Designing a minibinder for a bacterial stress-response A/B barrel protein

A tryptophan sits in a loop of the target, a bacterial stress-response A/B barrel domain-containing protein, in a site where hydrophobic strand residues meet a more polar helical surface.

Target sequence: MSGHIAKLSHQVFFWLKNPDSAEDLEQLLAGIRSLSAIETVRGMHVGVPAATEQRPVIDNSYSASELLFFDSIEDQNTYQNHPLHEQFIAEYSHLWSKVMVFDSISRATENEFGL

Starting minibinder: SEENLIERLKKAGEEVLKIMSEEQKENFRKVLALFLEAVENGDKEALKNQEGTKAAVERIAKKLGLSEKDSNKMQYYMLAVVGRVFGPPFPVDV

Predicted starting complex, target first:
Amino acid sequence: MSGHIAKLSHQVFFWLKNPDSAEDLEQLLAGIRSLSAIETVRGMHVGVPAATEQRPVIDNSYSASELLFFDSIEDQNTYQNHPLHEQFIAEYSHLWSKVMVFDSISRATENEFGL
Amino acid sequence: SEENLIERLKKAGEEVLKIMSEEQKENFRKVLALFLEAVENGDKEALKNQEGTKAAVERIAKKLGLSEKDSNKMQYYMLAVVGRVFGPPFPVDV
């Protein structure tokens, strides 16, 4: 993304009911990936805890992560109400026991690298 | 009115049916019919909040013999129905 800075990031961490289940993890990851079809999603990162150096400030207890970028709060609201998002929740929510959501609005100024 | 409410819930249910897989539609039609029946019979808890809606659907799903996984799916599809009638946003946290 050359120079465009998305105004809102939507970050979600999921804890699976069965954290040792590779099948459940792959299903959840596939579900999260399907959200990229929603037209207001400007960028997406989907992941699992990285095998970086262990440090006390790192919380590696989650199973999967989702990071989405939107151009506005309105675009995130469109995403939240989208039929594909409803389908995602209905079809996959049985997989997790806990989620944490962090929505951030950009305080970036000019010349900040975007995604 | 109650008749208006049931009609609005029916219409919302038809919209939500369109977003689910064919395999889930049969289950949801049964759940929706029984949910509307409960509302018509005065189950005020079913429409009070998300937990009330989920609890009503869970009871229906148990009567129908659905798995816990399918019950969970029906609960969230019903939240989508109720959300269309009582306003924004769809109340899910993720």

The 94-residue binder lays its fifth helix along the target's helical stretch from Glu86 to His94, while its C-terminal tail reaches the tryptophan, Trp96. All structures and binding effects described here are computed, and none is measured. Each mutant is compared with the baseline, the best design up to that point.

1. Ile19→His/Arg84→Ile changes two binder helices at once. Ile19, in the first, rests against the target's Pro83 and hydrogen-bonds through its backbone to Gln87; Arg84, in the fifth, forms a salt bridge with the target's Glu86. The predicted effect is negative. No reliable bound structure emerges, so although a lost nonpolar contact or a lost charge pair could be responsible, neither substitution can be singled out.

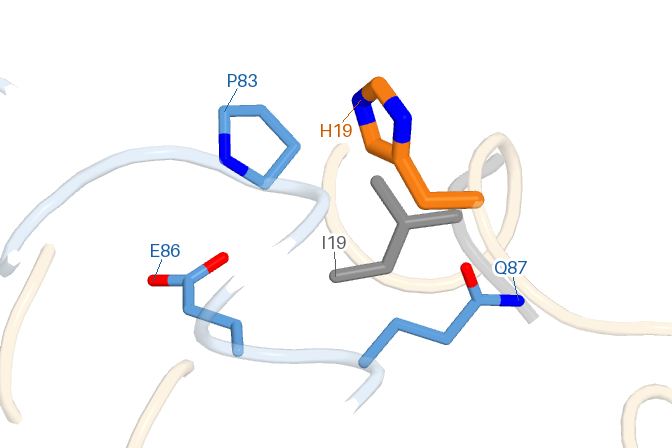
Ile19→His overlaid on the baseline pose, with the old side chain in gray, the new one in orange and the target's Pro83, Glu86 and Gln87 in blue. Here and below, any dashes link polar atoms that lie close in one sampled model; only those that persist from model to model count as bonds in the text.

2. Ile19→Leu puts an isomer in place of the side chain touching the target's Pro83. It is predicted to impair binding, and the binder's placement becomes uncertain. Leucine is similarly hydrophobic but branches farther from the backbone, which suggests that shape matters here.

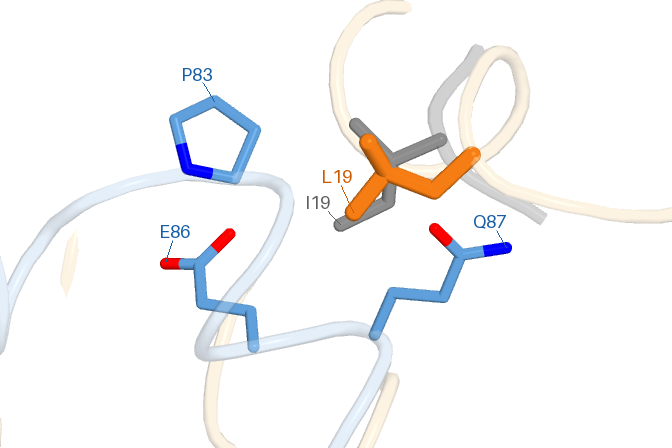
Ile19→Leu beside the target's Pro83, Glu86 and Gln87.

3. Tyr76→Met/Val94→Trp alters a fifth-helix ring lying on the target's Ile89 and Ala90, along with the binder's last residue. Val94 touches the target's Ile89, Trp96 and Val99, and its backbone hydrogen-bonds to Gln80 and His85. The pair is predicted to be damaging, with no dependable model of the complex. Tryptophan may be too large for the hollow, or methionine may cover the helix less well than a flat ring.

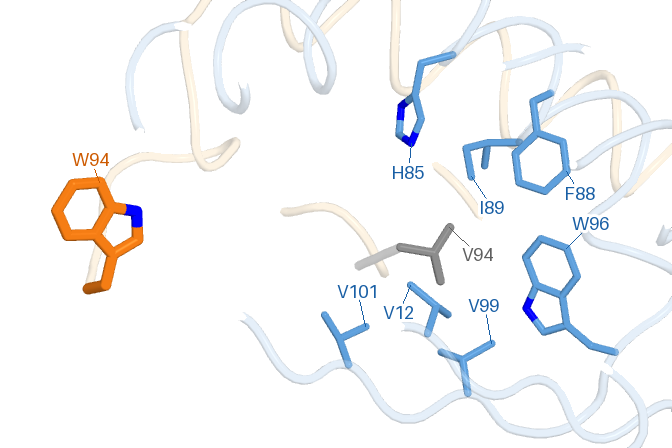
Val94→Trp overlaid on the baseline pose, among target residues including Val12, Ile89, Trp96 and Val99.

4. Arg84→Asn exchanges the partner of the target's Glu86 for a neutral amide. The predicted effect is negative, and the mutant cannot be placed with confidence. Asparagine has neither the charge nor the reach of arginine, so losing that pairing is the likely cause.

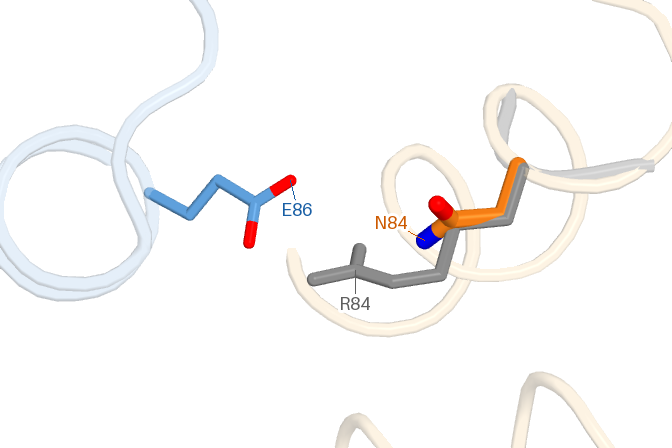
Arg84→Asn overlaid on the baseline pose, near the target's Glu86.

5. Lys69→Ser shortens a fifth-helix residue that leans on the target's His94. This is predicted to impair binding. The new contacts are uncertain, but lysine's long hydrocarbon stem can lie against a ring, and serine is probably too short to do the same.

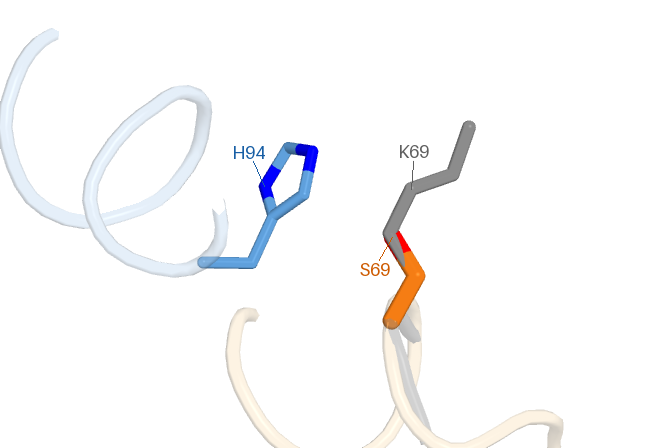
Lys69→Ser overlaid on the baseline pose, near the target's His94.

6. Lys73→Arg/Arg84→Lys swaps two positive residues in the fifth helix. Lys73 touches the target's Ala90 and forms a salt bridge with Glu91, while Arg84 pairs with Glu86. The swap is predicted to be damaging and yields no trustworthy pose. Net charge is unchanged, so side-chain geometry presumably matters at one or both positions.

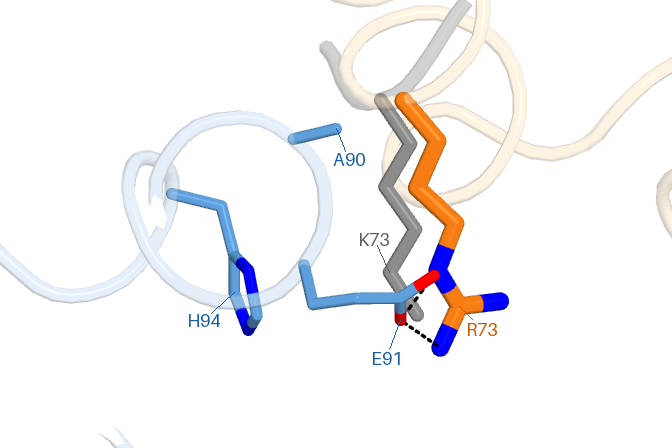
Lys73→Arg with the target's Ala90, Glu91 and His94.

7. Phe90→Met replaces a ring in the binder's tail that rests on the target's Glu86. The substitution is predicted to be tolerated, without displacing the baseline. Met90 finds no lasting contact, while the binder's Val94 picks up the target's Phe88. Either these changes offset each other or the ring contributes little.

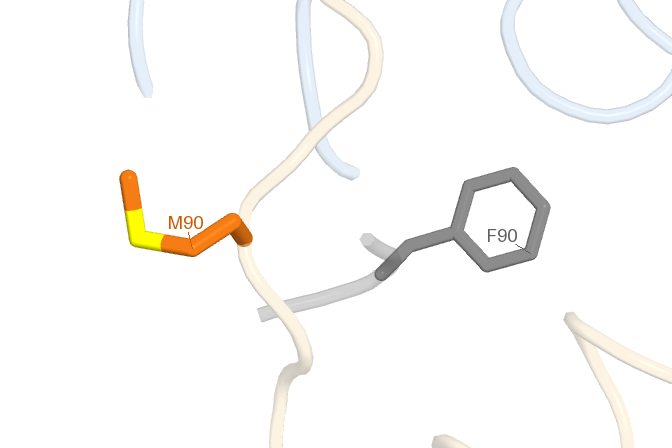
Phe90→Met, with the baseline binder overlaid on the mutant's pose and no target residue close enough to draw.

8. Asn72→Gln lengthens a fifth-helix amide that hydrogen-bonds to the target's Ser93 and touches His94. The predicted effect is neutral, so the baseline stays. Gln72 keeps the His94 contact and bonds to the target's Lys17 instead. In the tail, Val92 loses the target's Ile89, and Val94 its backbone bond to His85. The bond to Ser93 thus appears replaceable.

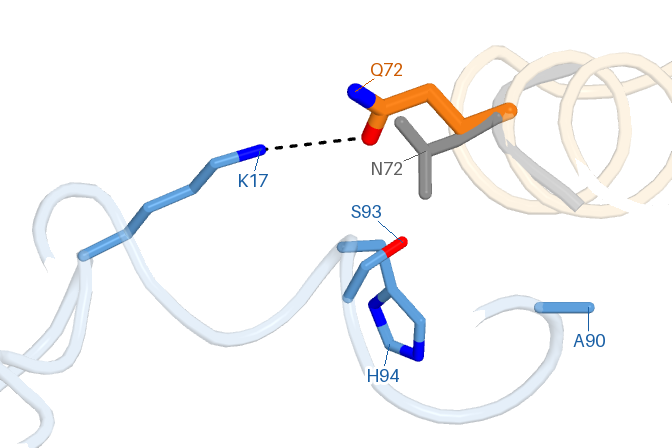
Asn72→Gln with the target's Lys17, Ala90, Ser93 and His94.

9. Arg84→Lys, now on its own, offers the target's Glu86 a different positive partner. It is predicted to impair binding, leaving the bound arrangement unresolved. Charge alone seems insufficient: arginine reaches farther, and its flat guanidinium group can engage both oxygens of a carboxylate. This substitution could also account for mutant 6, so the effect of Lys73→Arg remains unknown.

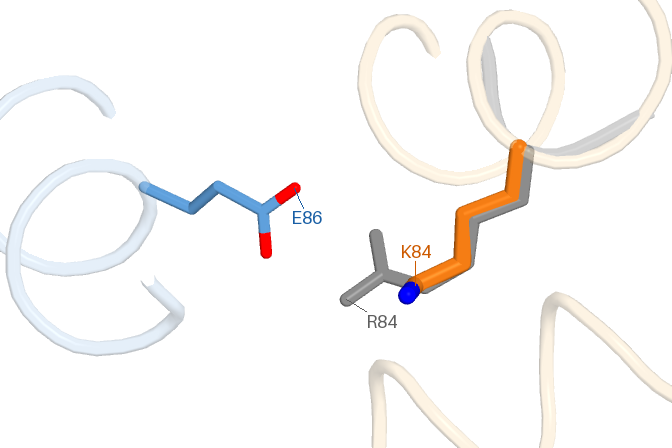
Arg84→Lys overlaid on the baseline pose, near the target's Glu86.

10. Pro91→Arg changes a tail residue with no persistent target contact. The predicted effect is positive, and this mutant becomes the baseline. Arg91 hydrogen-bonds to the target's Asn81, so its long polar side chain probably gives the tail an attachment that proline cannot offer.

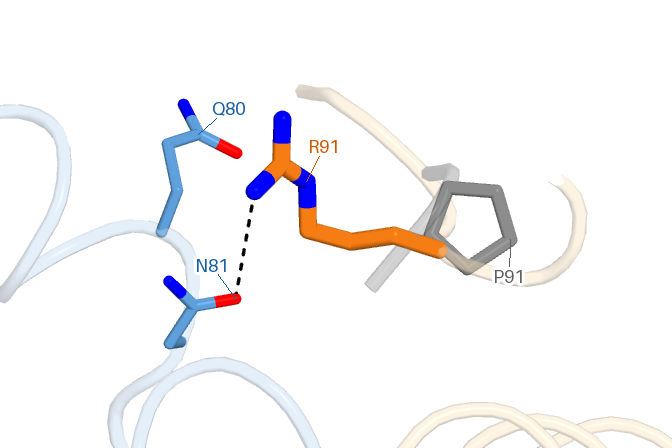
Pro91→Arg with the target's Gln80 and Asn81.

11. Arg91→Asn puts a shorter polar group in place of the residue bonded to the target's Asn81. It is predicted to be severely damaging, and Arg91 stays. No convincing complex is modelled. Asparagine may fall short of Asn81, but proline makes no such bond either, so the contacts do not fully explain so large a drop.

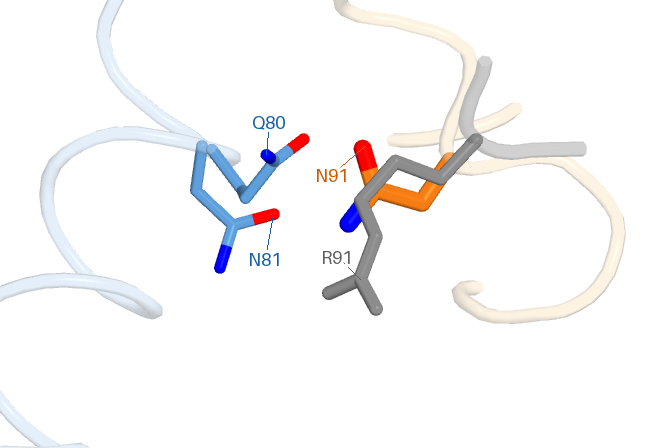
Arg91→Asn overlaid on the baseline pose, near the target's Gln80 and Asn81.

12. Asp93→Phe replaces an acidic tail residue that only grazes the target's Gln80. The substitution is predicted to improve binding and joins the baseline. Phe93 lies against Gln80, and the binder's Arg91 now nestles against the target's Asn81 as well as bonding to it. A broad ring probably covers the glutamine better than a small carboxylate that prefers water.

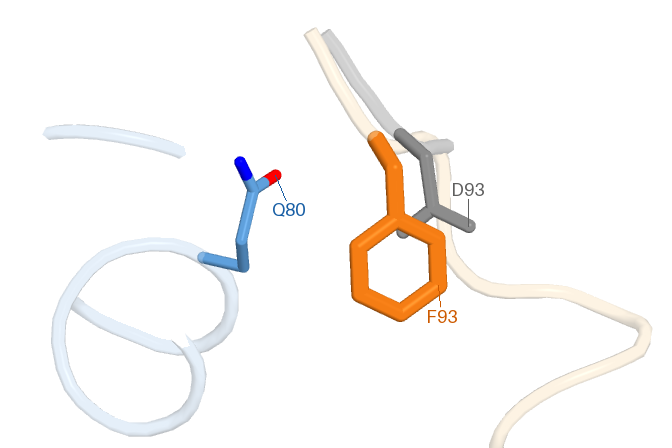
Asp93→Phe beside the target's Gln80.

13. Asn72→Ile/Val94→Ile changes both the fifth helix and the tail. Asn72 bonds to the target's Ser93 and touches His94; in this baseline, Val94 contacts the target's Phe14 and Ile89, with backbone hydrogen bonds to His10, Gln80 and His85. The pair is predicted to be advantageous, and both are carried forward. Ile72 gives up Ser93 but stays on His94, while Ile94 keeps valine's contacts and adds the target's Trp96. An extra carbon may fill the hollow better, or a nonpolar residue may suit the histidine ring; the credit cannot be divided.

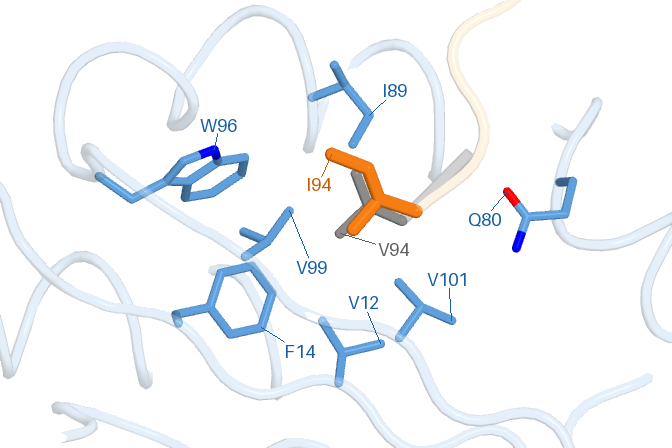
Val94→Ile among target residues including Phe14, Gln80, Ile89 and Trp96.

14. Tyr76→Glu substitutes an acid for the ring that now spans the target's Ile89, Ala90 and Ser93. Here the predicted effect is negative. Glu76 still reaches Ile89 and Ala90 but loses Ser93. It likely covers less surface, and holding a charge against nonpolar residues is generally costly.

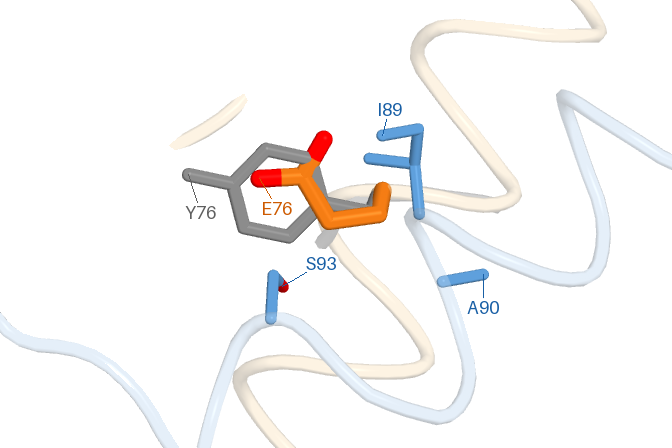
Tyr76→Glu with the target's Ile89, Ala90 and Ser93.

15. Lys54→Ile alters a fourth-helix residue that has no regular contact with the target. Predicted binding is essentially unchanged, and the baseline keeps lysine. Isoleucine finds no stable partner either, as expected for a position outside the interface.

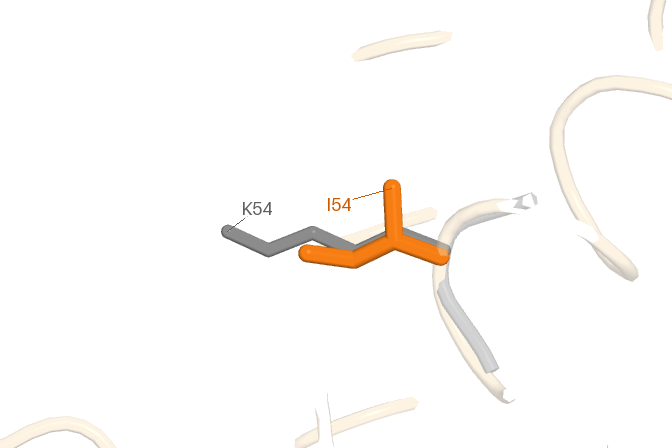
Lys54→Ile, with no target residue close enough to draw.

16. Met20→His/Tyr76→Ile changes a binder loop residue lacking a consistent target contact, together with the ring over the target's Ile89, Ala90 and Ser93. The predicted effect is strongly negative. His20 only brushes the target's Gln87 and Ala90, and Ile76 keeps Ile89 and Ala90 but not Ser93. Elsewhere, the binder's Ile19 loses its backbone bond to Gln87, and its Tyr77 and Ala80 no longer rest against the target's Glu91 and Glu86, respectively. Such scattered losses suggest that the binder sits differently, which either substitution could cause.

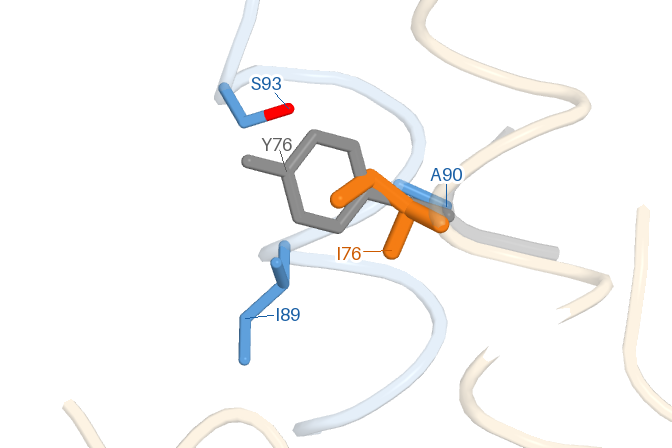
Tyr76→Ile with the target's Ile89, Ala90 and Ser93.

The best design overall is mutant 13, which carries Asn72→Ile/Pro91→Arg/Asp93→Phe/Val94→Ile. It is predicted to bind far better than the start, with a confidently modelled interface.

Final sequence: SEENLIERLKKAGEEVLKIMSEEQKENFRKVLALFLEAVENGDKEALKNQEGTKAAVERIAKKLGLSEKDSIKMQYYMLAVVGRVFGPPFRVFI

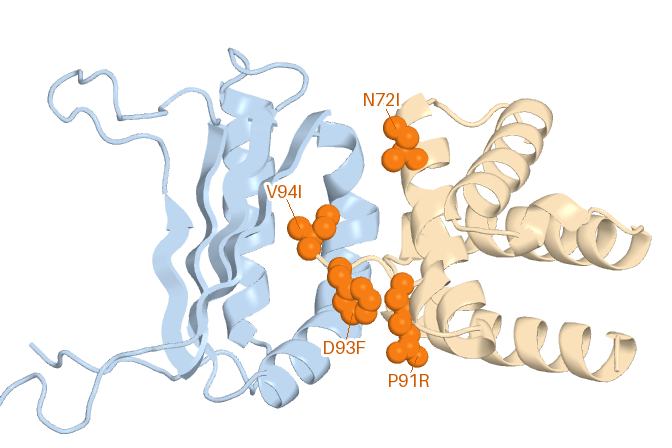
The final complex, with the target in pale blue, the binder in pale orange and the side chains that differ from the start as orange spheres.

Along the target's helical surface, the predictions favor long, well-matched side chains. The clearest preference is for arginine at binder position 84, opposite the target's Glu86, where neither lysine nor asparagine serves as well. They also favor the binder's Ile19 against Pro83, Lys69 against His94, and the ring of Tyr76 across Ile89, Ala90 and Ser93. The binder's Lys73 and Tyr77 supply a positive charge and a hydrogen bond to the target's Glu91, although neither is varied alone.

In the tail, the predictions favor arginine at 91 to reach the target's Asn81 and an aromatic ring at 93 to cover Gln80, with Val92 resting on the target's Ile89. Isoleucines at binder positions 72 and 94 are favored as a pair, the first beside the target's His94 and the second among Phe14, Ile89 and Trp96. Positions 54 and 90 appear more forgiving.

The predictions argue against short polar residues at binder positions 69, 84 and 91, an acid at 76 and, less certainly, a very bulky residue at 94. Even conservative substitutions deserve caution at 19 and 84, where the modelled interface seems to depend on shape as well as chemistry.